Nanobody replacements against a Cerasicoccus CRM domain

The target is a CRM domain-containing protein from Cerasicoccus, possibly just one domain of it: MLTSAEKKKLRGMAQRLPNHAHVGKLGLTDSLVAELELMLKRQQLVKVKFIVDRDAMKAVISDIEQRTTCECVGHVGKTAAFYRAKPKTEAEAK

The starting nanobody, numbered sequentially, is: QVQLVESGGGLVQVGGSLRLSCVVSGSIFGLSIVGWYRQAPGKRREMVADIDILDSTNYAGSVKGRFTISRDNAKKTSYLQMNNVKPEDTGVYYCRLQHAPDYWGQGTQVTVSS

A model of the two together, with the target as the first chain:
Amino acid sequence: MLTSAEKKKLRGMAQRLPNHAHVGKLGLTDSLVAELELMLKRQQLVKVKFIVDRDAMKAVISDIEQRTTCECVGHVGKTAAFYRAKPKTEAEAK
Amino acid sequence: QVQLVESGGGLVQVGGSLRLSCVVSGSIFGLSIVGWYRQAPGKRREMVADIDILDSTNYAGSVKGRFTISRDNAKKTSYLQMNNVKPEDTGVYYCRLQHAPDYWGQGTQVTVSS
């Protein structure tokens, strides 16, 4: 779970990022989920532009969090940033 | 095109210290997990340490308390500070940038002498 300070830091980083993906009228398709999963394997913070109304955006944000195991760290207008933690190593867990 | 270049390896006496550097060329540094791995002759490459974008770290048990990983995003560089080195630390040290597929450096040799 991210602390408030960590979310603030991640939001600051996200402001300088380009949009990495877009959600349109078709919503969160299986193809888009696969794309987001690949991006989150590459980098821990991704930025998504939503071309839908705000009620739909909130639902899709929650859906992204569930399907890609990530956390929305904030949104500005119709963009939102998503963070995924590094996986624990077996050595660290012991 | 992303390249990773390790440096700072060499000969170090048992109980001594050495600092390795990994310079990354590319725009993805600072958003990706950076790690250090090592390979001794006749052994498989093993994880030594990694660090994420929030500076959260993991260490292999064999180096915990002796090695410290860090990163400097302005310089696109990760460091591995090796203290109290042991003969078992001898090997080629590789920098890894987590990606799909991963990026790896060519390695830097560390040799711990008596």

Every structure and outcome here is a computed prediction, not a laboratory measurement.

Problem: In the binder's CDR2, Leu54 packs against target Glu6, Lys9, Leu10 and Tyr83, while Thr57 grazes target Lys86. Is predicted binding enhanced by L54S+T57S?

Solution: No, greatly diminished, so the starting design remains the parent sequence. The mutant finds no reliable pose, probably because serine cannot cover leucine's hydrophobic patch.

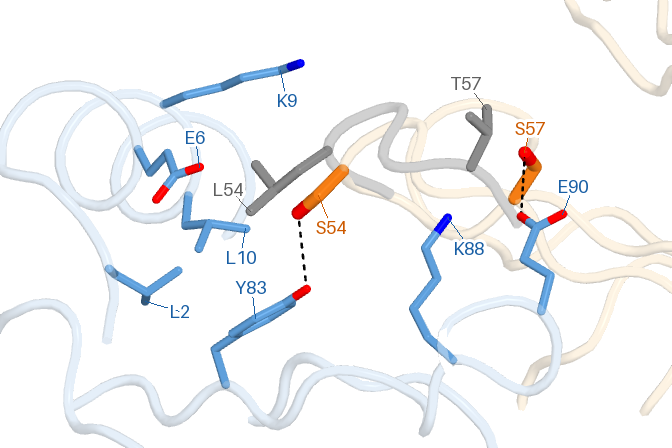
L54S+T57S near target Glu6, Lys9, Leu10 and Tyr83, with old side chains gray, new ones orange and target residues blue. Only one of the repeated predictions is pictured each time, with dashes for its possible hydrogen bonds; a bond that most other predictions lack is treated as absent in the text.

Problem: Ser32 in CDR1 hydrogen-bonds to the target's Arg42 backbone, and Asn58 in CDR2 brushes its Lys86, Pro87 and Thr89. Is S32R+N58L predicted to be harmful or helpful?

Solution: Harmful, apparently. Arg32 keeps the bond, but Leu58 finds no lasting partner and the pose shifts. Placing a positive charge near target Arg42 may be unfavorable.

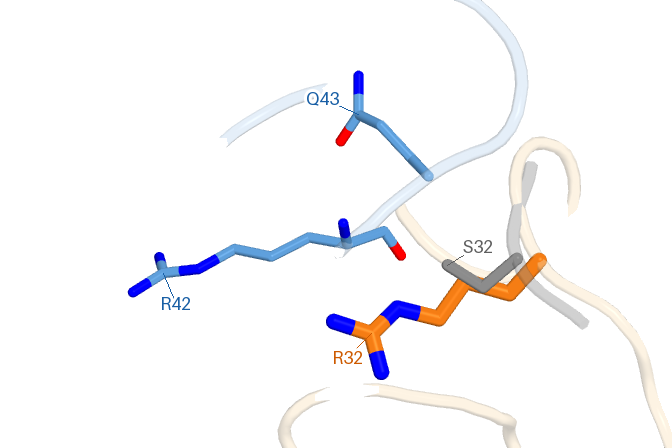
S32R beside target Arg42 and Gln43.

Problem: Leu31 in CDR1 touches target Leu17 and Gln43, and Ile53 in CDR2 nestles among target Leu10, Met13, Gln44, Leu45 and Tyr83. Both backbones hydrogen-bond to Gln44. Tighter or looser predicted binding after L31W+I53L?

Solution: Looser. The binder shifts, Trp31 trades target Gln43 and Gln44 for Arg16, and Leu53 misses target Tyr83. Shape seems to matter as well as hydrophobicity.

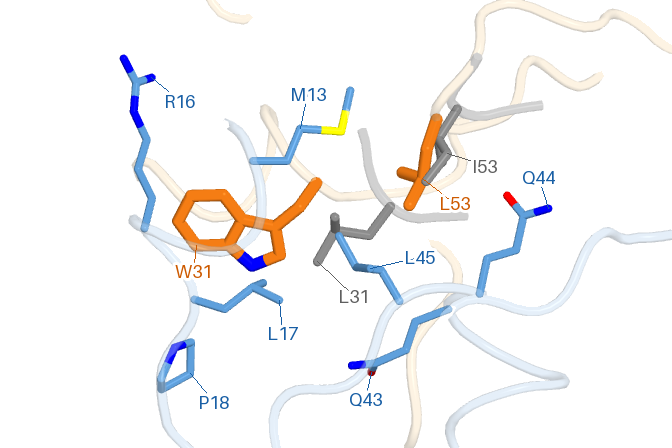
L31W+I53L among target Met13, Arg16, Leu17 and Gln44.

Problem: Binder Ile53 occupies that largely hydrophobic pocket, while Asn58 only skims target Lys86. Does I53Y+N58D enhance modelled binding?

Solution: No, it falls sharply. Asp58 forms a salt bridge with target Lys86, but the pose moves and both binder backbone bonds to target Gln44 disappear. Tyrosine may be too bulky for the pocket.

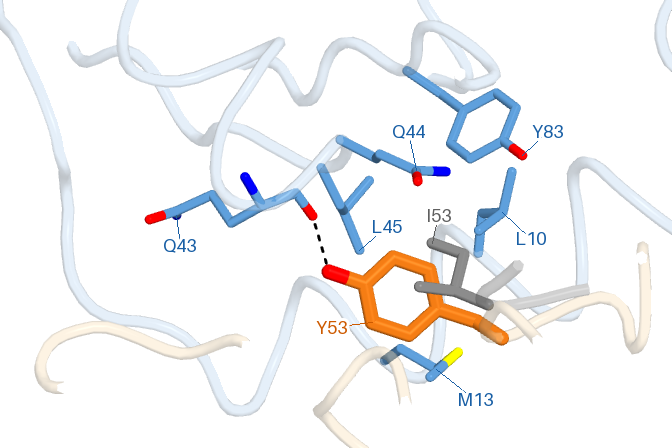
I53Y among target Leu10, Met13, Leu45 and Tyr83.

Problem: Binder Leu31 and Ile53 both hold target Gln44 through their backbones. Should L31H+I53Y be expected to harm or help?

Solution: Harm, apparently, and severely. No credible pose emerges. Tyr53 is again a suspect, though histidine may also suit target Leu17 poorly.

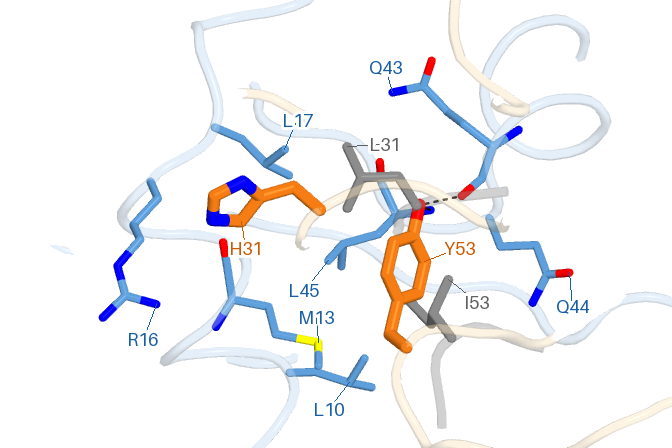
L31H+I53Y near target Met13, Leu17 and Gln44.

Problem: Ser56 in CDR2 hydrogen-bonds to target Lys86, which binder Asn58 hardly reaches. Is binding predicted to be tighter or looser after S56R+N58D?

Solution: Tighter, and this mutant becomes the parent sequence. Arg56 forms a salt bridge with target Glu6 and bonds to the Met1 backbone. Asp58 pairs with target Lys86 and rests on Thr89. Complementary charges probably help, and the gain suggests Tyr53 caused the loss with I53Y+N58D.

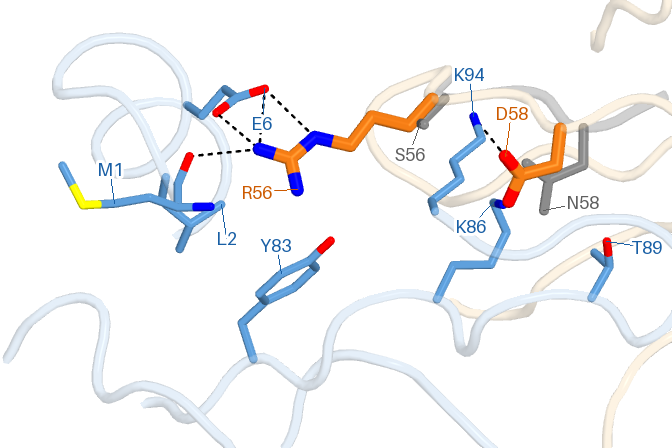
S56R+N58D with target Met1, Glu6, Lys86 and Thr89.

Problem: Gly30 in CDR1 has no steady partner, and Leu31 lies against target Leu17 and Gln43. Is computed binding enhanced by G30M+L31Y?

Solution: Yes, enhanced, and both replacements join the parent sequence. Tyr31 keeps leucine's contacts, adds target Met13 and Leu45, and hydrogen-bonds to the Met13 backbone. Met30 only brushes Met13, so tyrosine's ring and hydroxyl are the likelier contributors.

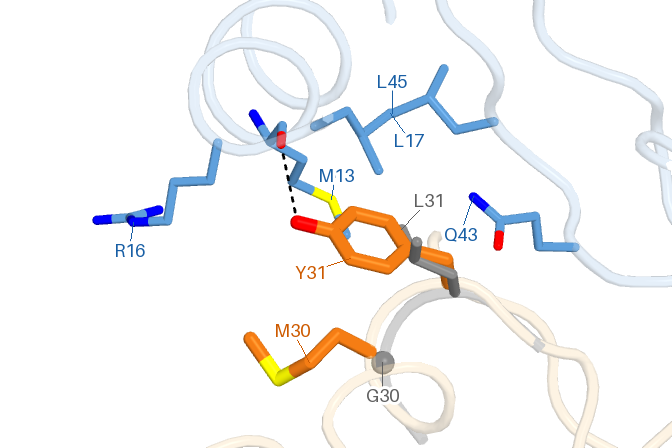
G30M+L31Y near target Met13, Leu17, Gln43 and Leu45.

Problem: Binder Ile53 now packs on target Leu10, Met13, Gln44 and Tyr83, while Thr57 grazes target Lys86. Is I53Y+T57Y harmful or helpful in the prediction?

Solution: Very harmful, apparently. The binder has no dependable placement, consistent with a ring crowding the pocket.

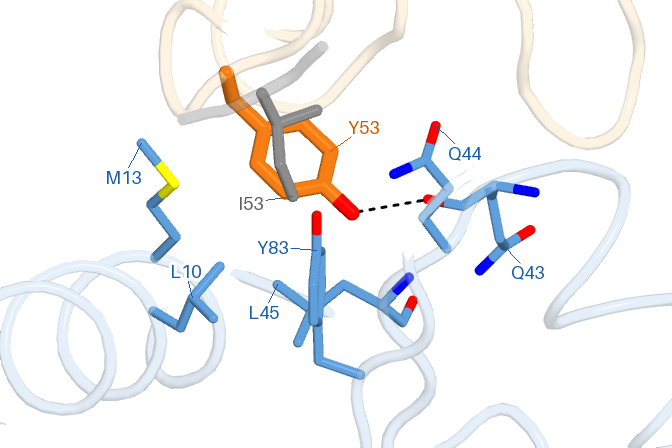
I53Y beside target Leu10, Met13, Gln44 and Tyr83.

Problem: Asp52 in CDR2 contacts target Gln44 and Lys86 and hydrogen-bonds to Tyr83. His99 in CDR3 leans on target Arg42. Tighter or looser modelled binding after D52L+H99T?

Solution: Much looser. Leu52 still packs but loses the hydrogen bond, while Thr99 bonds to target Arg42 through its backbone. The pose shifts and binder Tyr31 loses its hydrogen bonds. Aspartate's polarity may help position the loop.

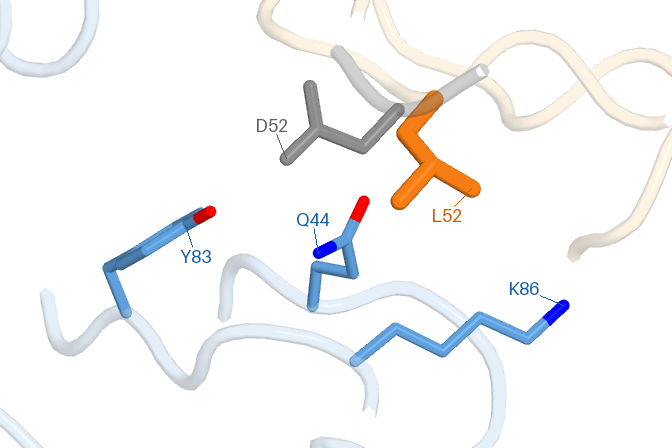
D52L near target Gln44, Tyr83 and Lys86.

Problem: Binder Ile53 sits against target Leu10 and Met13, and Arg56 pairs with target Glu6. Is predicted binding enhanced by I53R+R56I?

Solution: No, drastically diminished. No convincing complex forms. A salt bridge is removed, and a long, charged side chain probably fits the hydrophobic pocket badly.

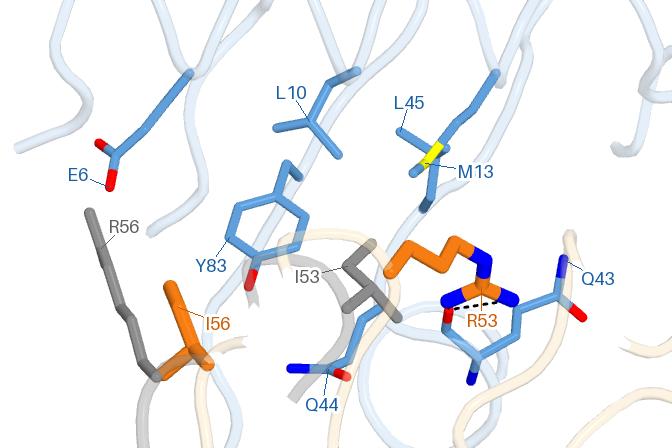
I53R+R56I near target Glu6, Leu10, Met13 and Tyr83.

Problem: Binder Tyr31 and Ile53 both pack against target Met13. Is Y31N+I53F likely to be harmful or helpful?

Solution: Strongly harmful, apparently, with no trustworthy pose. Asparagine offers less packing surface, and phenylalanine may crowd the pocket as tyrosine seems to.

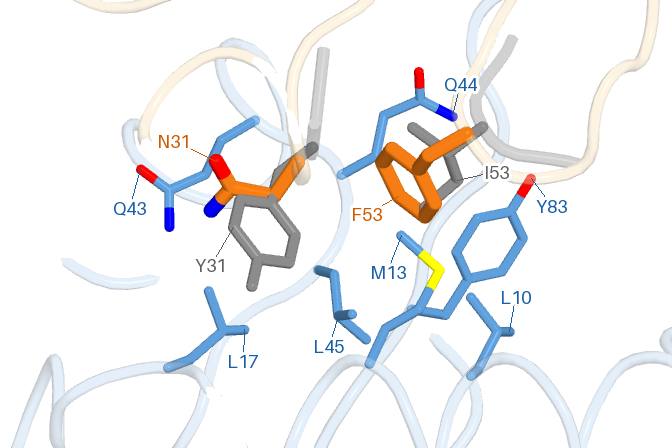
Y31N+I53F among target Met13, Leu17 and Tyr83.

Problem: Binder Tyr31 spans target Met13, Leu17, Gln43 and Leu45, while Leu54 covers target Glu6, Leu10 and Tyr83. Tighter or looser computed binding after Y31S+L54F?

Solution: Far looser. Phe54 adds target Leu2 and Lys9, but Ser31 only skims target Leu17, and binder Asp52 and Ile53 lose target Tyr83. The missing tyrosine plausibly outweighs any added packing.

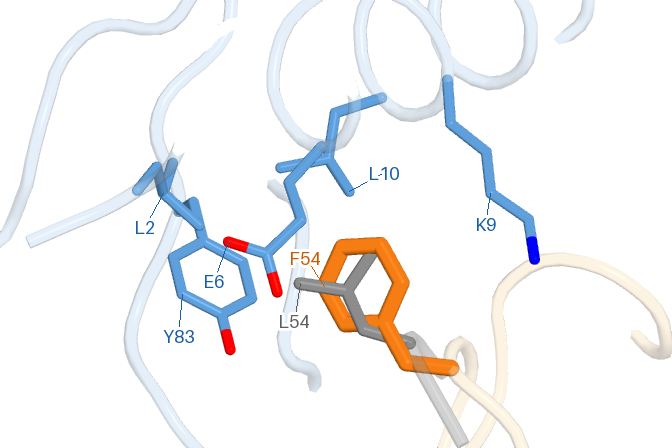
L54F against target Leu2, Glu6, Lys9, Leu10 and Tyr83.

Problem: Binder Tyr31 packs on and hydrogen-bonds to target Met13, while Thr57 has little contact. Does Y31R+T57G enhance predicted binding?

Solution: No, it is diminished. Arg31 retains much of the packing, reaches target His20 and bonds to the Leu45 backbone, but abandons Met13. That loss may matter, as may the flexibility of Gly57, which makes no steady contact.

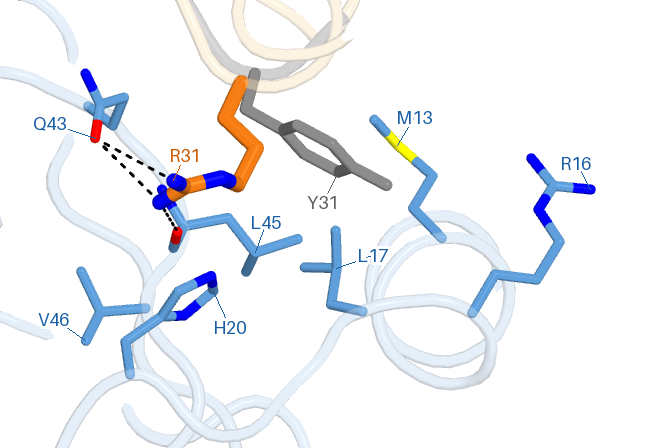
Y31R near target Met13, Leu17, His20 and Leu45.

Problem: Ile33 in CDR1 packs on target Gln44 and Lys86, and binder Ile53 fills the pocket beside Gln44. Is I33R+I53L predicted to be harmful or helpful?

Solution: Very harmful, apparently. Arg33 hydrogen-bonds to target Gln44 but sits close to Lys86, where like charges probably repel. Leu53 retains only target Met13 and adds Leu45.

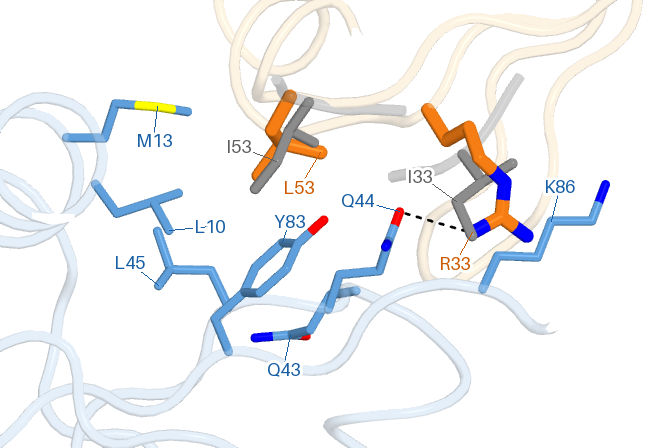
I33R+I53L near target Met13, Gln44, Leu45 and Lys86.

Problem: Binder Ile53 touches target Leu10, Met13, Gln44 and Tyr83, and Arg56 pairs with target Glu6. Tighter or looser predicted binding after I53V+R56L?

Solution: Neither, really, so the parent sequence stays. Val53 loses target Leu10 but keeps the rest, including the Gln44 backbone bond, perhaps because it branches like isoleucine. Leu56 only grazes target Lys86, so the Glu6 salt bridge appears dispensable here.

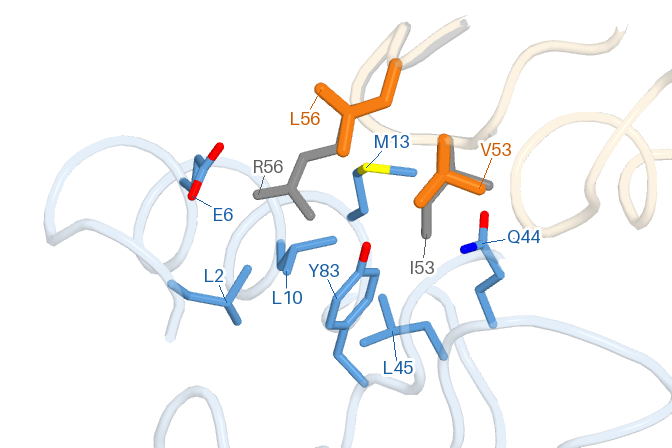
I53V+R56L near target Glu6, Leu10, Met13 and Tyr83.

Problem: Binder Tyr31 and Ile53 share target Met13 and Gln44. Is modelled binding enhanced by Y31S+I53V?

Solution: No, greatly diminished. Ser31 hydrogen-bonds to target Gln43 but loses Met13 and Leu45, and Val53 misses target Leu10 and Tyr83. Since valine is tolerated alongside R56L, removing tyrosine is the likelier cause.

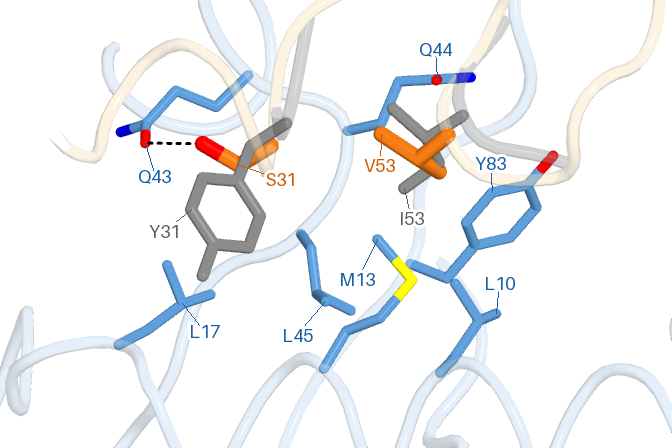
Y31S+I53V among target Met13, Leu17, Gln43 and Gln44.

Problem: Ile51 in CDR2 scarcely meets target Lys86, while binder Ile53 occupies the pocket. Is I51E+I53Y expected to be harmful or helpful?

Solution: Severely harmful, apparently. No pose is well defined. Every mutant carrying Tyr53 fares badly, so little can be inferred about Glu51.

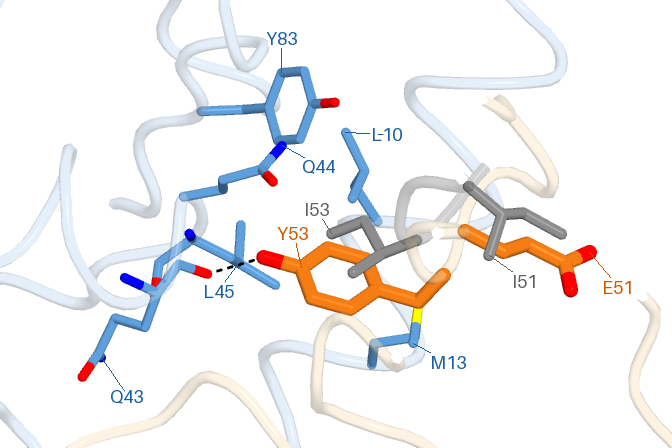
I51E+I53Y near target Leu10, Met13 and Tyr83.

Problem: Binder Ser32 now only brushes target Arg42 and Gln43, and Pro101 in CDR3 has no lasting contact. Tighter or looser computed binding after S32A+P101I?

Solution: Tighter, making this the parent sequence. Ala32 has no steady partner and Ile101 just grazes target Arg42, so their contacts do not explain the gain. Binder Met30, Asp58 and His99 gain contacts while Tyr31 loses target Gln43, Gln44 and Leu45, suggesting that the loops resettle.

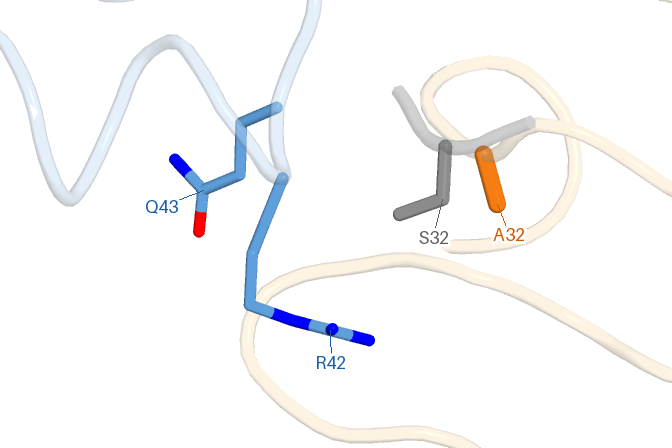
S32A beside target Arg42 and Gln43.

Problem: Binder Tyr31 holds target Met13 and Leu17, while Arg56 engages target Glu6 and Tyr83. Is predicted binding enhanced by Y31R+R56V?

Solution: No, diminished. Arg31 exchanges target Met13 for Arg16, and Val56 only skims target Lys88. Losing Met13 is a plausible cause, as in the other Y31R mutant.

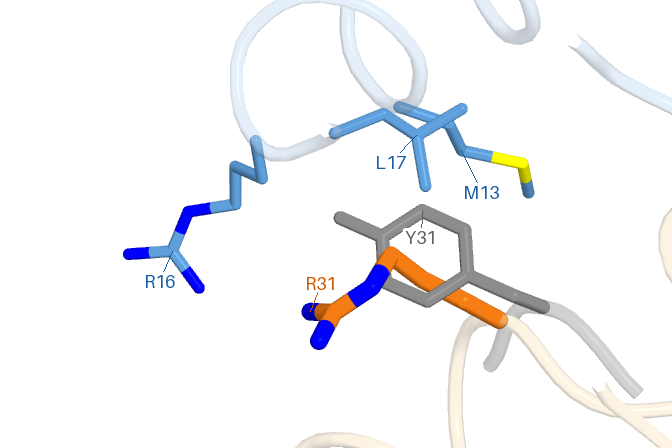
Y31R near target Met13, Arg16 and Leu17.

The best design carries G30M+L31Y+S32A+S56R+N58D+P101I and is predicted to bind far better than the start: QVQLVESGGGLVQVGGSLRLSCVVSGSIFMYAIVGWYRQAPGKRREMVADIDILDRTDYAGSVKGRFTISRDNAKKTSYLQMNNVKPEDTGVYYCRLQHAIDYWGQGTQVTVSS

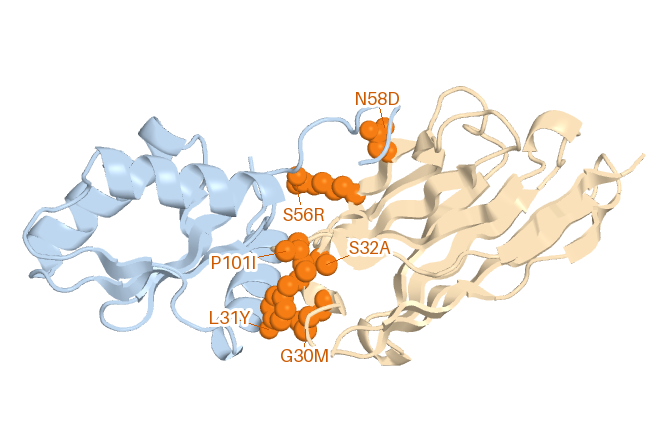
The final complex, with the target pale blue, the binder pale orange and side chains that differ from the start as orange spheres.

The predictions favor a compact, branched hydrophobic residue at binder position 53, against target Leu10, Met13, Gln44 and Tyr83. Isoleucine serves well and valine can be tolerated. They also favor Tyr31 on target Met13 and Leu17, and Leu54 on target Leu10 and Tyr83.

Around this core, the favored charges complement the target's. Binder Asp50 and Asp58 meet Lys86, Asp55 meets Lys9, and Asp102 meets Arg42, whose contacts also include the CDR3 backbone. Binder Arg56 pairs with target Glu6 but seems replaceable.

Because replacements come in pairs, individual effects remain inferences. Still, the predictions argue against rings, arginine or leucine at binder position 53, small polar residues or arginine at 31, serine at 54, leucine at 52, and a positive charge at 33 beside target Lys86.